Side chains at an antibody interface with PqqD

The surface this antibody covers combines a hydrophobic groove between helices, the exposed edge of a β-strand, and a helix face rich in acidic side chains. It belongs to coenzyme PQQ synthesis protein D (PqqD) from Sphingomonadaceae, and the binder is an antibody Fv. All structures and binding effects described here came from calculation, and none was measured.

Target sequence: MTLIESSVMDLATTICRNPEIMFTELGDKTMTMNIETGNYHELNSIGSAIWREIEQPVQIDLLRDRLCNRYDVSPEQCLSEMSDFLTELSALQMVVVGKEPTGN

Starting Fv: VH: EVQLVESGGGLVRPGRSLRLSCTVSGFTFSNYRMSWVRQAPGKGLEWISFIRTKAAGGTKEYAASVKGRFTISRDDSKNIAYLQMNSLKTEDTAVYYCTRSLGMFSVSFRGYNLPVWGQGTTVTVSS VL: DIQMTQSPSSLSASVGDRVTITCRTSQDIFDNLAWYQQKPGKAPKLLIFDADTLETGVPSRFSGSGSGTVFTLTISSLQPEDFAAYYCQQDFSRPYTFGQGTRLEIK

Modelled complex:
Amino acid sequence: MTLIESSVMDLATTICRNPEIMFTELGDKTMTMNIETGNYHELNSIGSAIWREIEQPVQIDLLRDRLCNRYDVSPEQCLSEMSDFLTELSALQMVVVGKEPTGN
Amino acid sequence: EVQLVESGGGLVRPGRSLRLSCTVSGFTFSNYRMSWVRQAPGKGLEWISFIRTKAAGGTKEYAASVKGRFTISRDDSKNIAYLQMNSLKTEDTAVYYCTRSLGMFSVSFRGYNLPVWGQGTTVTVSS
Amino acid sequence: DIQMTQSPSSLSASVGDRVTITCRTSQDIFDNLAWYQQKPGKAPKLLIFDADTLETGVPSRFSGSGSGTVFTLTISSLQPEDFAAYYCQQDFSRPYTFGQGTRLEIK
């Protein structure tokens, strides 16, 4: 189930892959197929790095920090570009958006 | 089938305003961020503005050449993006294109031939 | 802003020639480079994105290469319809700047 909890992702939001997405790596890029819709998408090289990082659920702030270190970009630029991308993936049903459980 | 169509261009005097529209059909407009790019006569392409989806907060960005004078907006219920151009200058004379933006991280559809650009609308700013 | 410099600015060639156009960037943009073709009076048409990936429907005589700060567009055997202007664009960092363009003319 892909659920969008808000119109703007915040730093506590978690992201992971939709398990229904088939994918293969083509060099440093990724080709995906959504089994449910039959649609194919290609992630660019830097987008593929995000795809590799979100196999398991990860908080946006942690993901941002990893990407900033890897690509030597400001946290503000990284968060802005990353948020745009993840919102697009959510709209395409490629990721699952949630929040960390509270009160275990 | 998928179309982006710009309109609203024309001849105006410096200091006046125009509003451009980009009408989108054939895909789910609300899912995509949109950009405006312009091309002055005999010159190259200049990216000028972009708006995020409503789901991403609807935030907007501008090139320095137009910041404070131009405002991008969207109406998802009508599938239209707008560019409000105020305080027009002669150097704003150009063909204006709306386009679906790429970015630092991108996901590109593979399988349909989706147009990336509209055909453009001409704005001439002259005394 | 990231500066994008194309070379040459113009080029004359014959049908069947191999042509290479270069785009240099003022900073590392990884693979975030696109190439566009524009014919007179027409909107730009995407040829190549992510430095080396051909857009759907683009003839295989077009190819892209490079990473980092230097990129090339190659047309392996020019056809009459290839005489146009060519632009690179970076999409690594806003504003997503374009090169100044290369005009490819028939000899």

Binder residues carry HC or LC for heavy or light chain, and residues without a prefix belong to the target. Numbering runs sequentially along each chain, without an antibody numbering scheme.

In the starting model, CDR-H3 laid HC M104, HC F105 and HC V107 against the hydrophobic surface and paired its backbone with Y40, E42 and N44. Arginines from both chains faced the acidic helix, while CDR-L2 met K29. Each candidate was made from the current lead, initially this starting design, and compared with it.

The first candidate carried LC F92I in CDR-L3. The phenylalanine had rested against I46 and V73 while its backbone hydrogen-bonded to Q77. Predicted affinity decreased sharply. Isoleucine kept only the contact with I46, and HC R110 lost its packing against H41 and E42. A shorter, β-branched side chain probably could not cover the patch spanned by the flat ring, hydrophobic though both are.

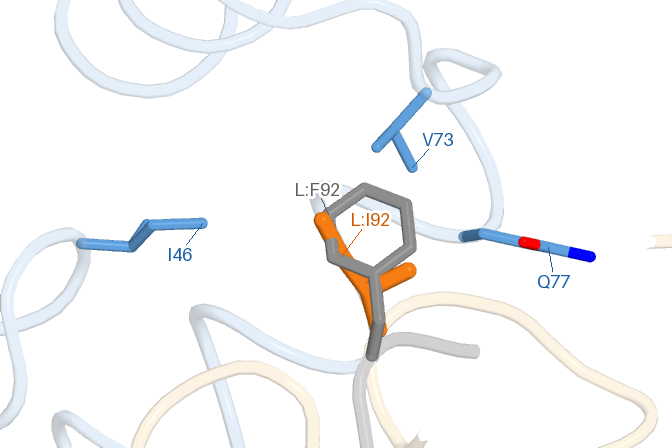
LC F92I beside I46, V73 and Q77, with the old side chain in gray, the new one in orange and target residues in blue. Only one of the repeated predictions is pictured each time, with dashes for its possible hydrogen bonds; some don't hold up in repeat predictions, and the text doesn't count them.

Also in CDR-L3, LC R94L replaced an arginine that hydrogen-bonded to S80 and formed salt bridges with E81 and D84. This candidate outperformed the start in silico and became the current lead. Leucine made no lasting target contact, but HC Y32 now packed against E88, HC R52 against S80, and HC T53 hydrogen-bonded to D84. Exposed salt bridges often repay little of their desolvation cost, and removing one of several clustered arginines may have let the heavy chain settle better on the acidic helix.

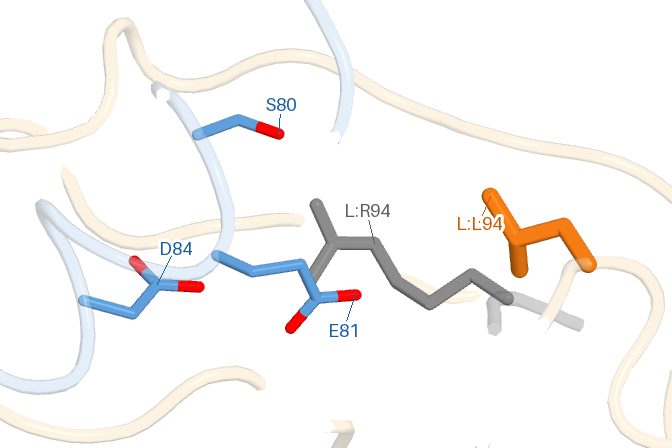
LC R94L with target residues S80, E81 and D84.

Next came HC S108T + HC F109K + LC T53S. HC S108 had paired backbone to backbone with E42, HC F109 had lain against N39 and H41, and LC T53 had hydrogen-bonded to K29 and E42. Predicted binding was improved, and the current lead now held these mutations along with LC R94L. Each new residue kept its predecessor's contacts. Elsewhere, HC R52 gained a salt bridge with E81 and HC R110 lost one with E42. Threonine's preference for extended backbone might have steadied the strand pairing, but the contacts give no clear explanation, and no single mutation can be credited.

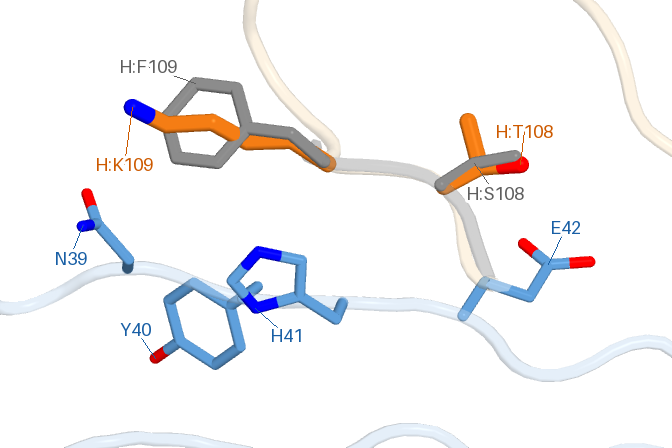
HC F109K and HC S108T near N39, Y40, H41 and E42.

HC T53N + HC A56E + HC F105Y altered two CDR-H2 residues that touched D84, together with the phenylalanine buried among I46, G47, I50, L67, E81, M82 and F85. The calculation strongly disfavored this candidate. It yielded no reliable pose, so new contacts could not be read. Burying a hydroxyl in a largely nonpolar pocket and placing a carboxylate near D84 are both plausible costs, which this combination could not separate.

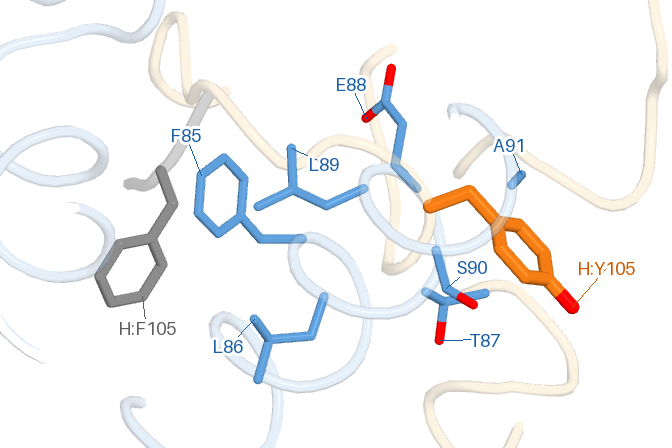
HC F105Y laid onto the earlier design's pose, with target residues F85 through A91.

In LC D50E + LC D52Y + LC F92L, the first aspartate had touched N44 and hydrogen-bonded to K29 through its backbone, and the second had formed a salt bridge with K29. The phenylalanine had covered I46, Y71 and V73. These mutations were predicted to weaken binding greatly. LC E50 retained only N44, LC Y52 found no stable partner, and LC S53 also let go of K29. LC L92 kept the backbone bond to Q77 but none of the packing. Loss of the lysine's partners and loss of the ring probably both mattered, the latter echoing LC F92I.

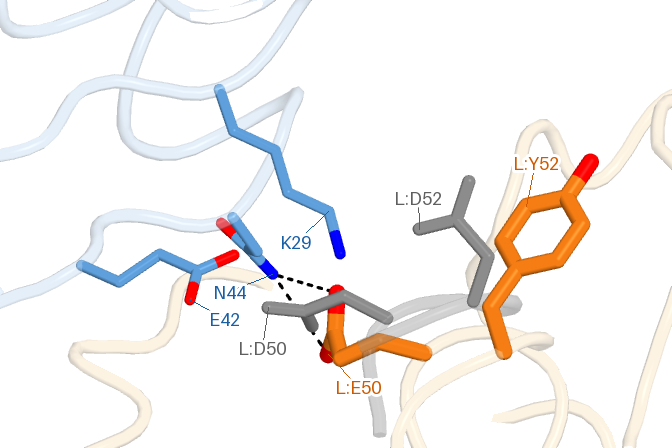
LC D50E and LC D52Y near K29, E42 and N44.

The candidate HC Y32H + HC M104K + HC K109F changed a tyrosine touching E88, a methionine nestled against I46, Y71, V73 and E81, and the lysine beside N39 and H41. It underperformed badly in silico, and the model could not place it with confidence. Phenylalanine at HC 109 had been compatible with the starting pose, so suspicion falls more on HC M104K, which would put a charge into mostly hydrophobic surroundings. A contribution from the histidine cannot be excluded.

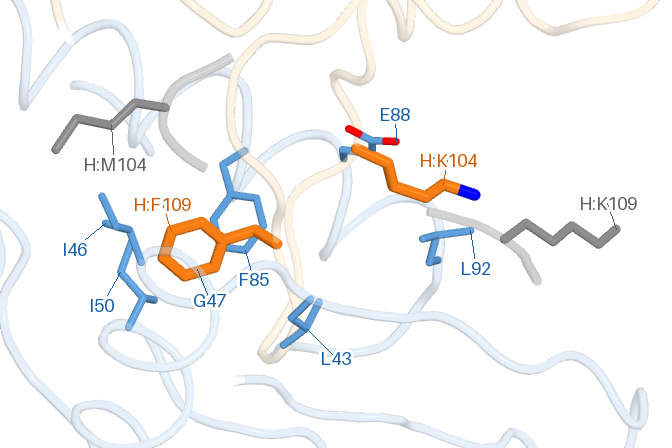
HC M104K and HC K109F laid onto the earlier design's pose, with target residues including L43, I46, F85 and L92.

HC F50S + HC T108S + LC D52P involved a phenylalanine with no regular target contact, the threonine paired with E42, and the aspartate bridged to K29. Predicted binding was reduced. Serine at HC 108 preserved the backbone pairing, HC S50 remained off the target, and proline only grazed K29. The missing salt bridge is the most visible cost, although losing a large ring within the Fv or threonine's β-branch could also have contributed.

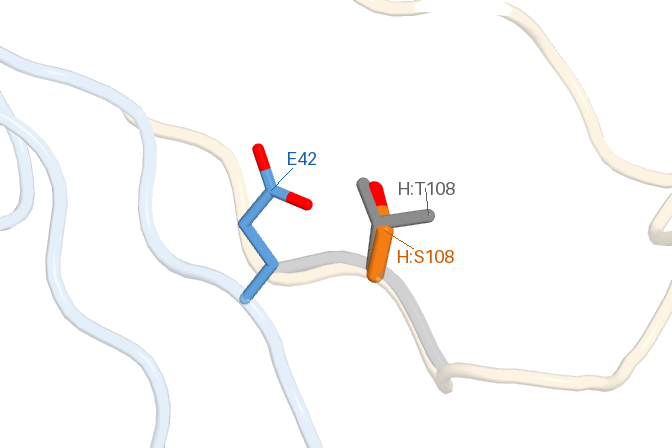
HC T108S beside target residue E42.

HC L102E put a charge at a CDR-H3 position whose leucine had no persistent contact with PqqD. Predicted affinity was essentially unchanged, and the current lead was kept. Glutamate likewise stayed clear of the target, while HC R110 regained its salt bridge with E42. Even within the main binding loop, a side chain away from the interface could apparently change character with little effect.

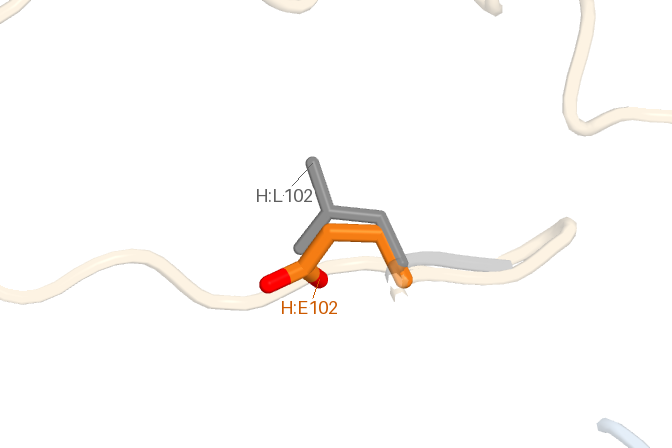
HC L102E, with no target residue close enough to be drawn.

In CDR-L1, LC F30S removed a ring that lay against I46 and Y71. Predicted affinity decreased. Serine still reached I46 but not Y71, and HC M104 lost its contact with Y71 too. The ring therefore seemed to support a small hydrophobic cluster shared between the chains, for which a new contact between LC L94 and Q77 did not compensate.

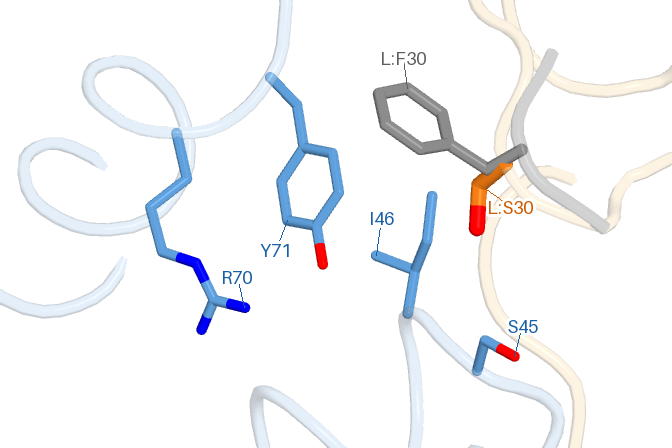
LC F30S near S45, I46, R70 and Y71.

With HC K109I, the lysine lying against N39 and H41 became a branched hydrophobic residue. The calculation had no real preference, so lysine stayed. Isoleucine touched the same residues, and salt bridges appeared from HC R110 to E42 and from LC D50 to K29. Positive charge at HC 109 was apparently dispensable, and added salt bridges again brought no clear predicted gain.

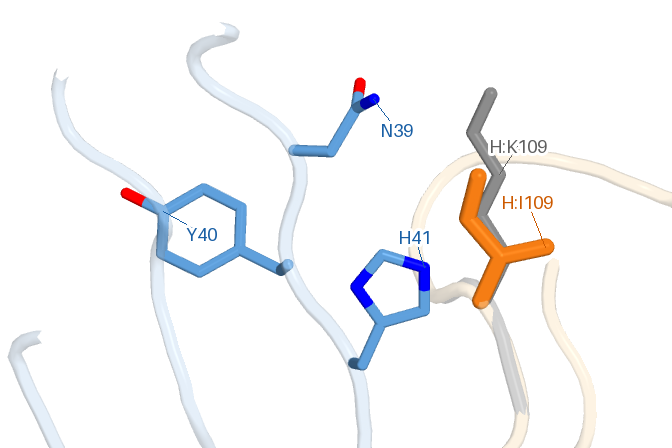
HC K109I beside N39, Y40 and H41.

HC R52H shortened a CDR-H2 residue that packed against S80 and D84 and formed a salt bridge with E81. Predicted binding remained about the same, and the mutation was not carried forward. Histidine preserved the packing and hydrogen-bonded to D84, which may have made up for the lost bridge.

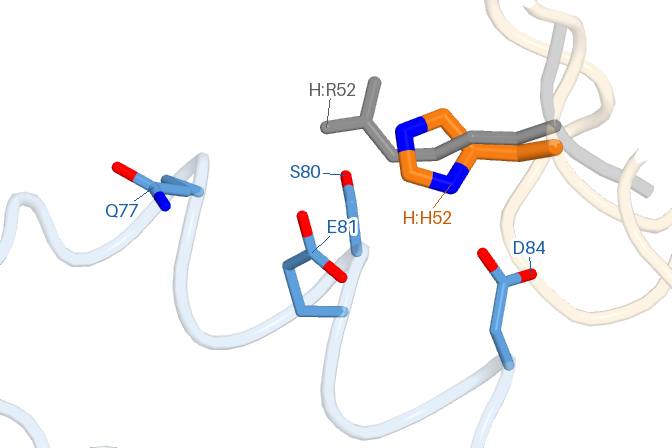
HC R52H near Q77, S80, E81 and D84.

The same arginine was replaced in HC R52D + HC A55Y + HC Y112E, along with an alanine that brushed E5, M9 and T87 and a tyrosine lacking any consistent target contact. Predicted affinity fell steeply, and no dependable pose emerged. Unlike histidine, aspartate would be expected to repel E81 and D84. The bulk added at HC 55 or a disturbance of CDR-H3 could equally have played a part.

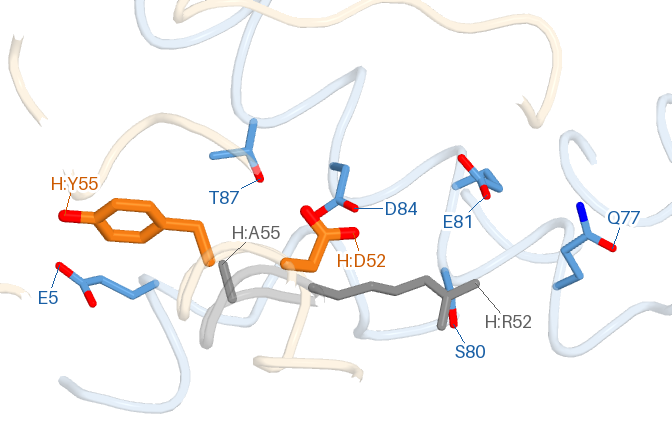
HC A55Y and HC R52D laid onto the earlier design's pose, near E5, Q77, S80, E81, D84 and T87.

LC F49R changed a framework residue that only skimmed K29 and E42. This candidate performed on a par with the current lead in silico and was not adopted. Arginine formed a salt bridge with E42, while HC R110 stopped packing against that glutamate, so one interaction may simply have displaced another.

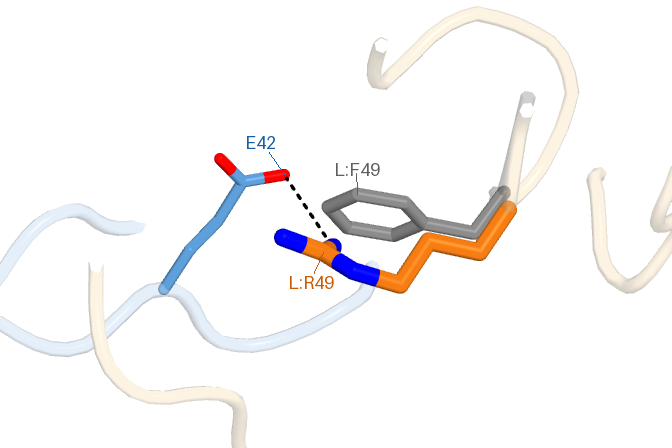
LC F49R beside target residue E42.

HC A55S + HC M104K + HC K109L combined changes at the lightly engaged alanine, the methionine against I46, Y71, V73 and E81, and the lysine over N39 and H41. It was heavily disfavored by the calculation, with no trustworthy pose. Since HC 109 had accepted isoleucine and the change at HC 55 was small, HC M104K was again the likeliest cause, though it was never tested alone.

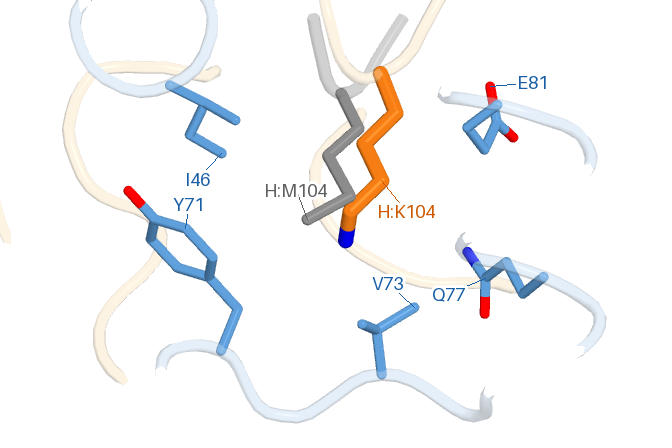
HC M104K with I46, Y71, V73, Q77 and E81.

In HC S106T + HC K109F + LC L94R, the serine had hydrogen-bonded to N44 through both backbone and side chain, the lysine had touched N39 and H41, and the leucine had barely reached Q77. The combination was predicted to weaken binding. Threonine kept the bonds to N44, but phenylalanine touched only H41, and HC R110 lost its backbone bond to Y40. The restored arginine packed against Q77 without recovering its salt bridges. The decline agreed with the earlier preference for leucine at LC 94, but could also reflect looser strand pairing.

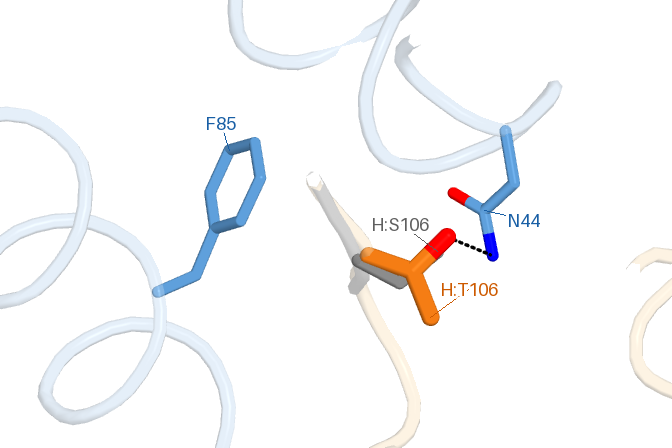
HC S106T near N44 and F85.

HC K109P replaced the lysine at N39 and H41 with a residue that restricts the backbone. Predicted binding was effectively unchanged, and the current lead stood. Proline kept H41 but not N39, and HC M104 lost contact with Y71. The backbone bonds on either side persisted, suggesting that this position lay between the residues responsible for strand pairing.

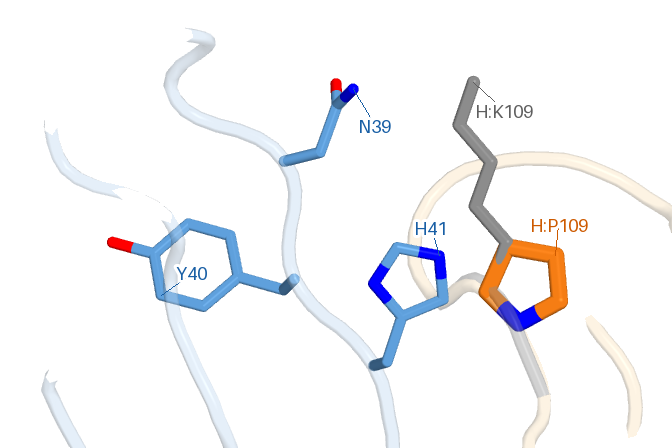
HC K109P beside N39, Y40 and H41.

The best design overall was thus HC S108T + HC F109K + LC T53S + LC R94L. It far outperformed the start in silico, and its interface was modelled with confidence.

Final Fv: VH: EVQLVESGGGLVRPGRSLRLSCTVSGFTFSNYRMSWVRQAPGKGLEWISFIRTKAAGGTKEYAASVKGRFTISRDDSKNIAYLQMNSLKTEDTAVYYCTRSLGMFSVTKRGYNLPVWGQGTTVTVSS VL: DIQMTQSPSSLSASVGDRVTITCRTSQDIFDNLAWYQQKPGKAPKLLIFDADSLETGVPSRFSGSGSGTVFTLTISSLQPEDFAAYYCQQDFSLPYTFGQGTRLEIK

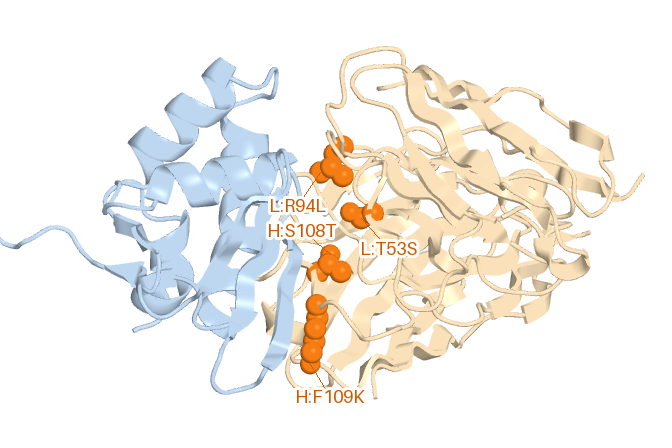
The final complex, with the target in pale blue, the binder in pale orange and side chains that differ from the start as orange spheres.

For this target, the predictions favor a hydrophobic CDR-H3 tip: methionine at HC 104, phenylalanine at HC 105 in the pocket by I50 and F85, and valine at HC 107 against L43, L89 and L92. The evidence for the first two came from combined mutations, and the valine was never varied. Aromatic rings at LC 30 and LC 92 are favored over the I46 and Y71 patch, and shrinking either alone reduced predicted affinity.

Around that core, the predictions favor intact backbone pairing from HC 106, HC 108 and HC 110 to N44, E42 and Y40, and CDR-L2 partners for K29, including aspartate at LC 52. The acidic helix suits arginine or histidine at HC 52, whereas leucine is preferred to arginine at LC 94. HC 102, HC 109 and LC 49 appear tolerant. The changes to avoid are probably added charge or polarity in the hydrophobic core and carboxylates facing E81 and D84, and an extra peripheral salt bridge should not be expected to improve binding by itself.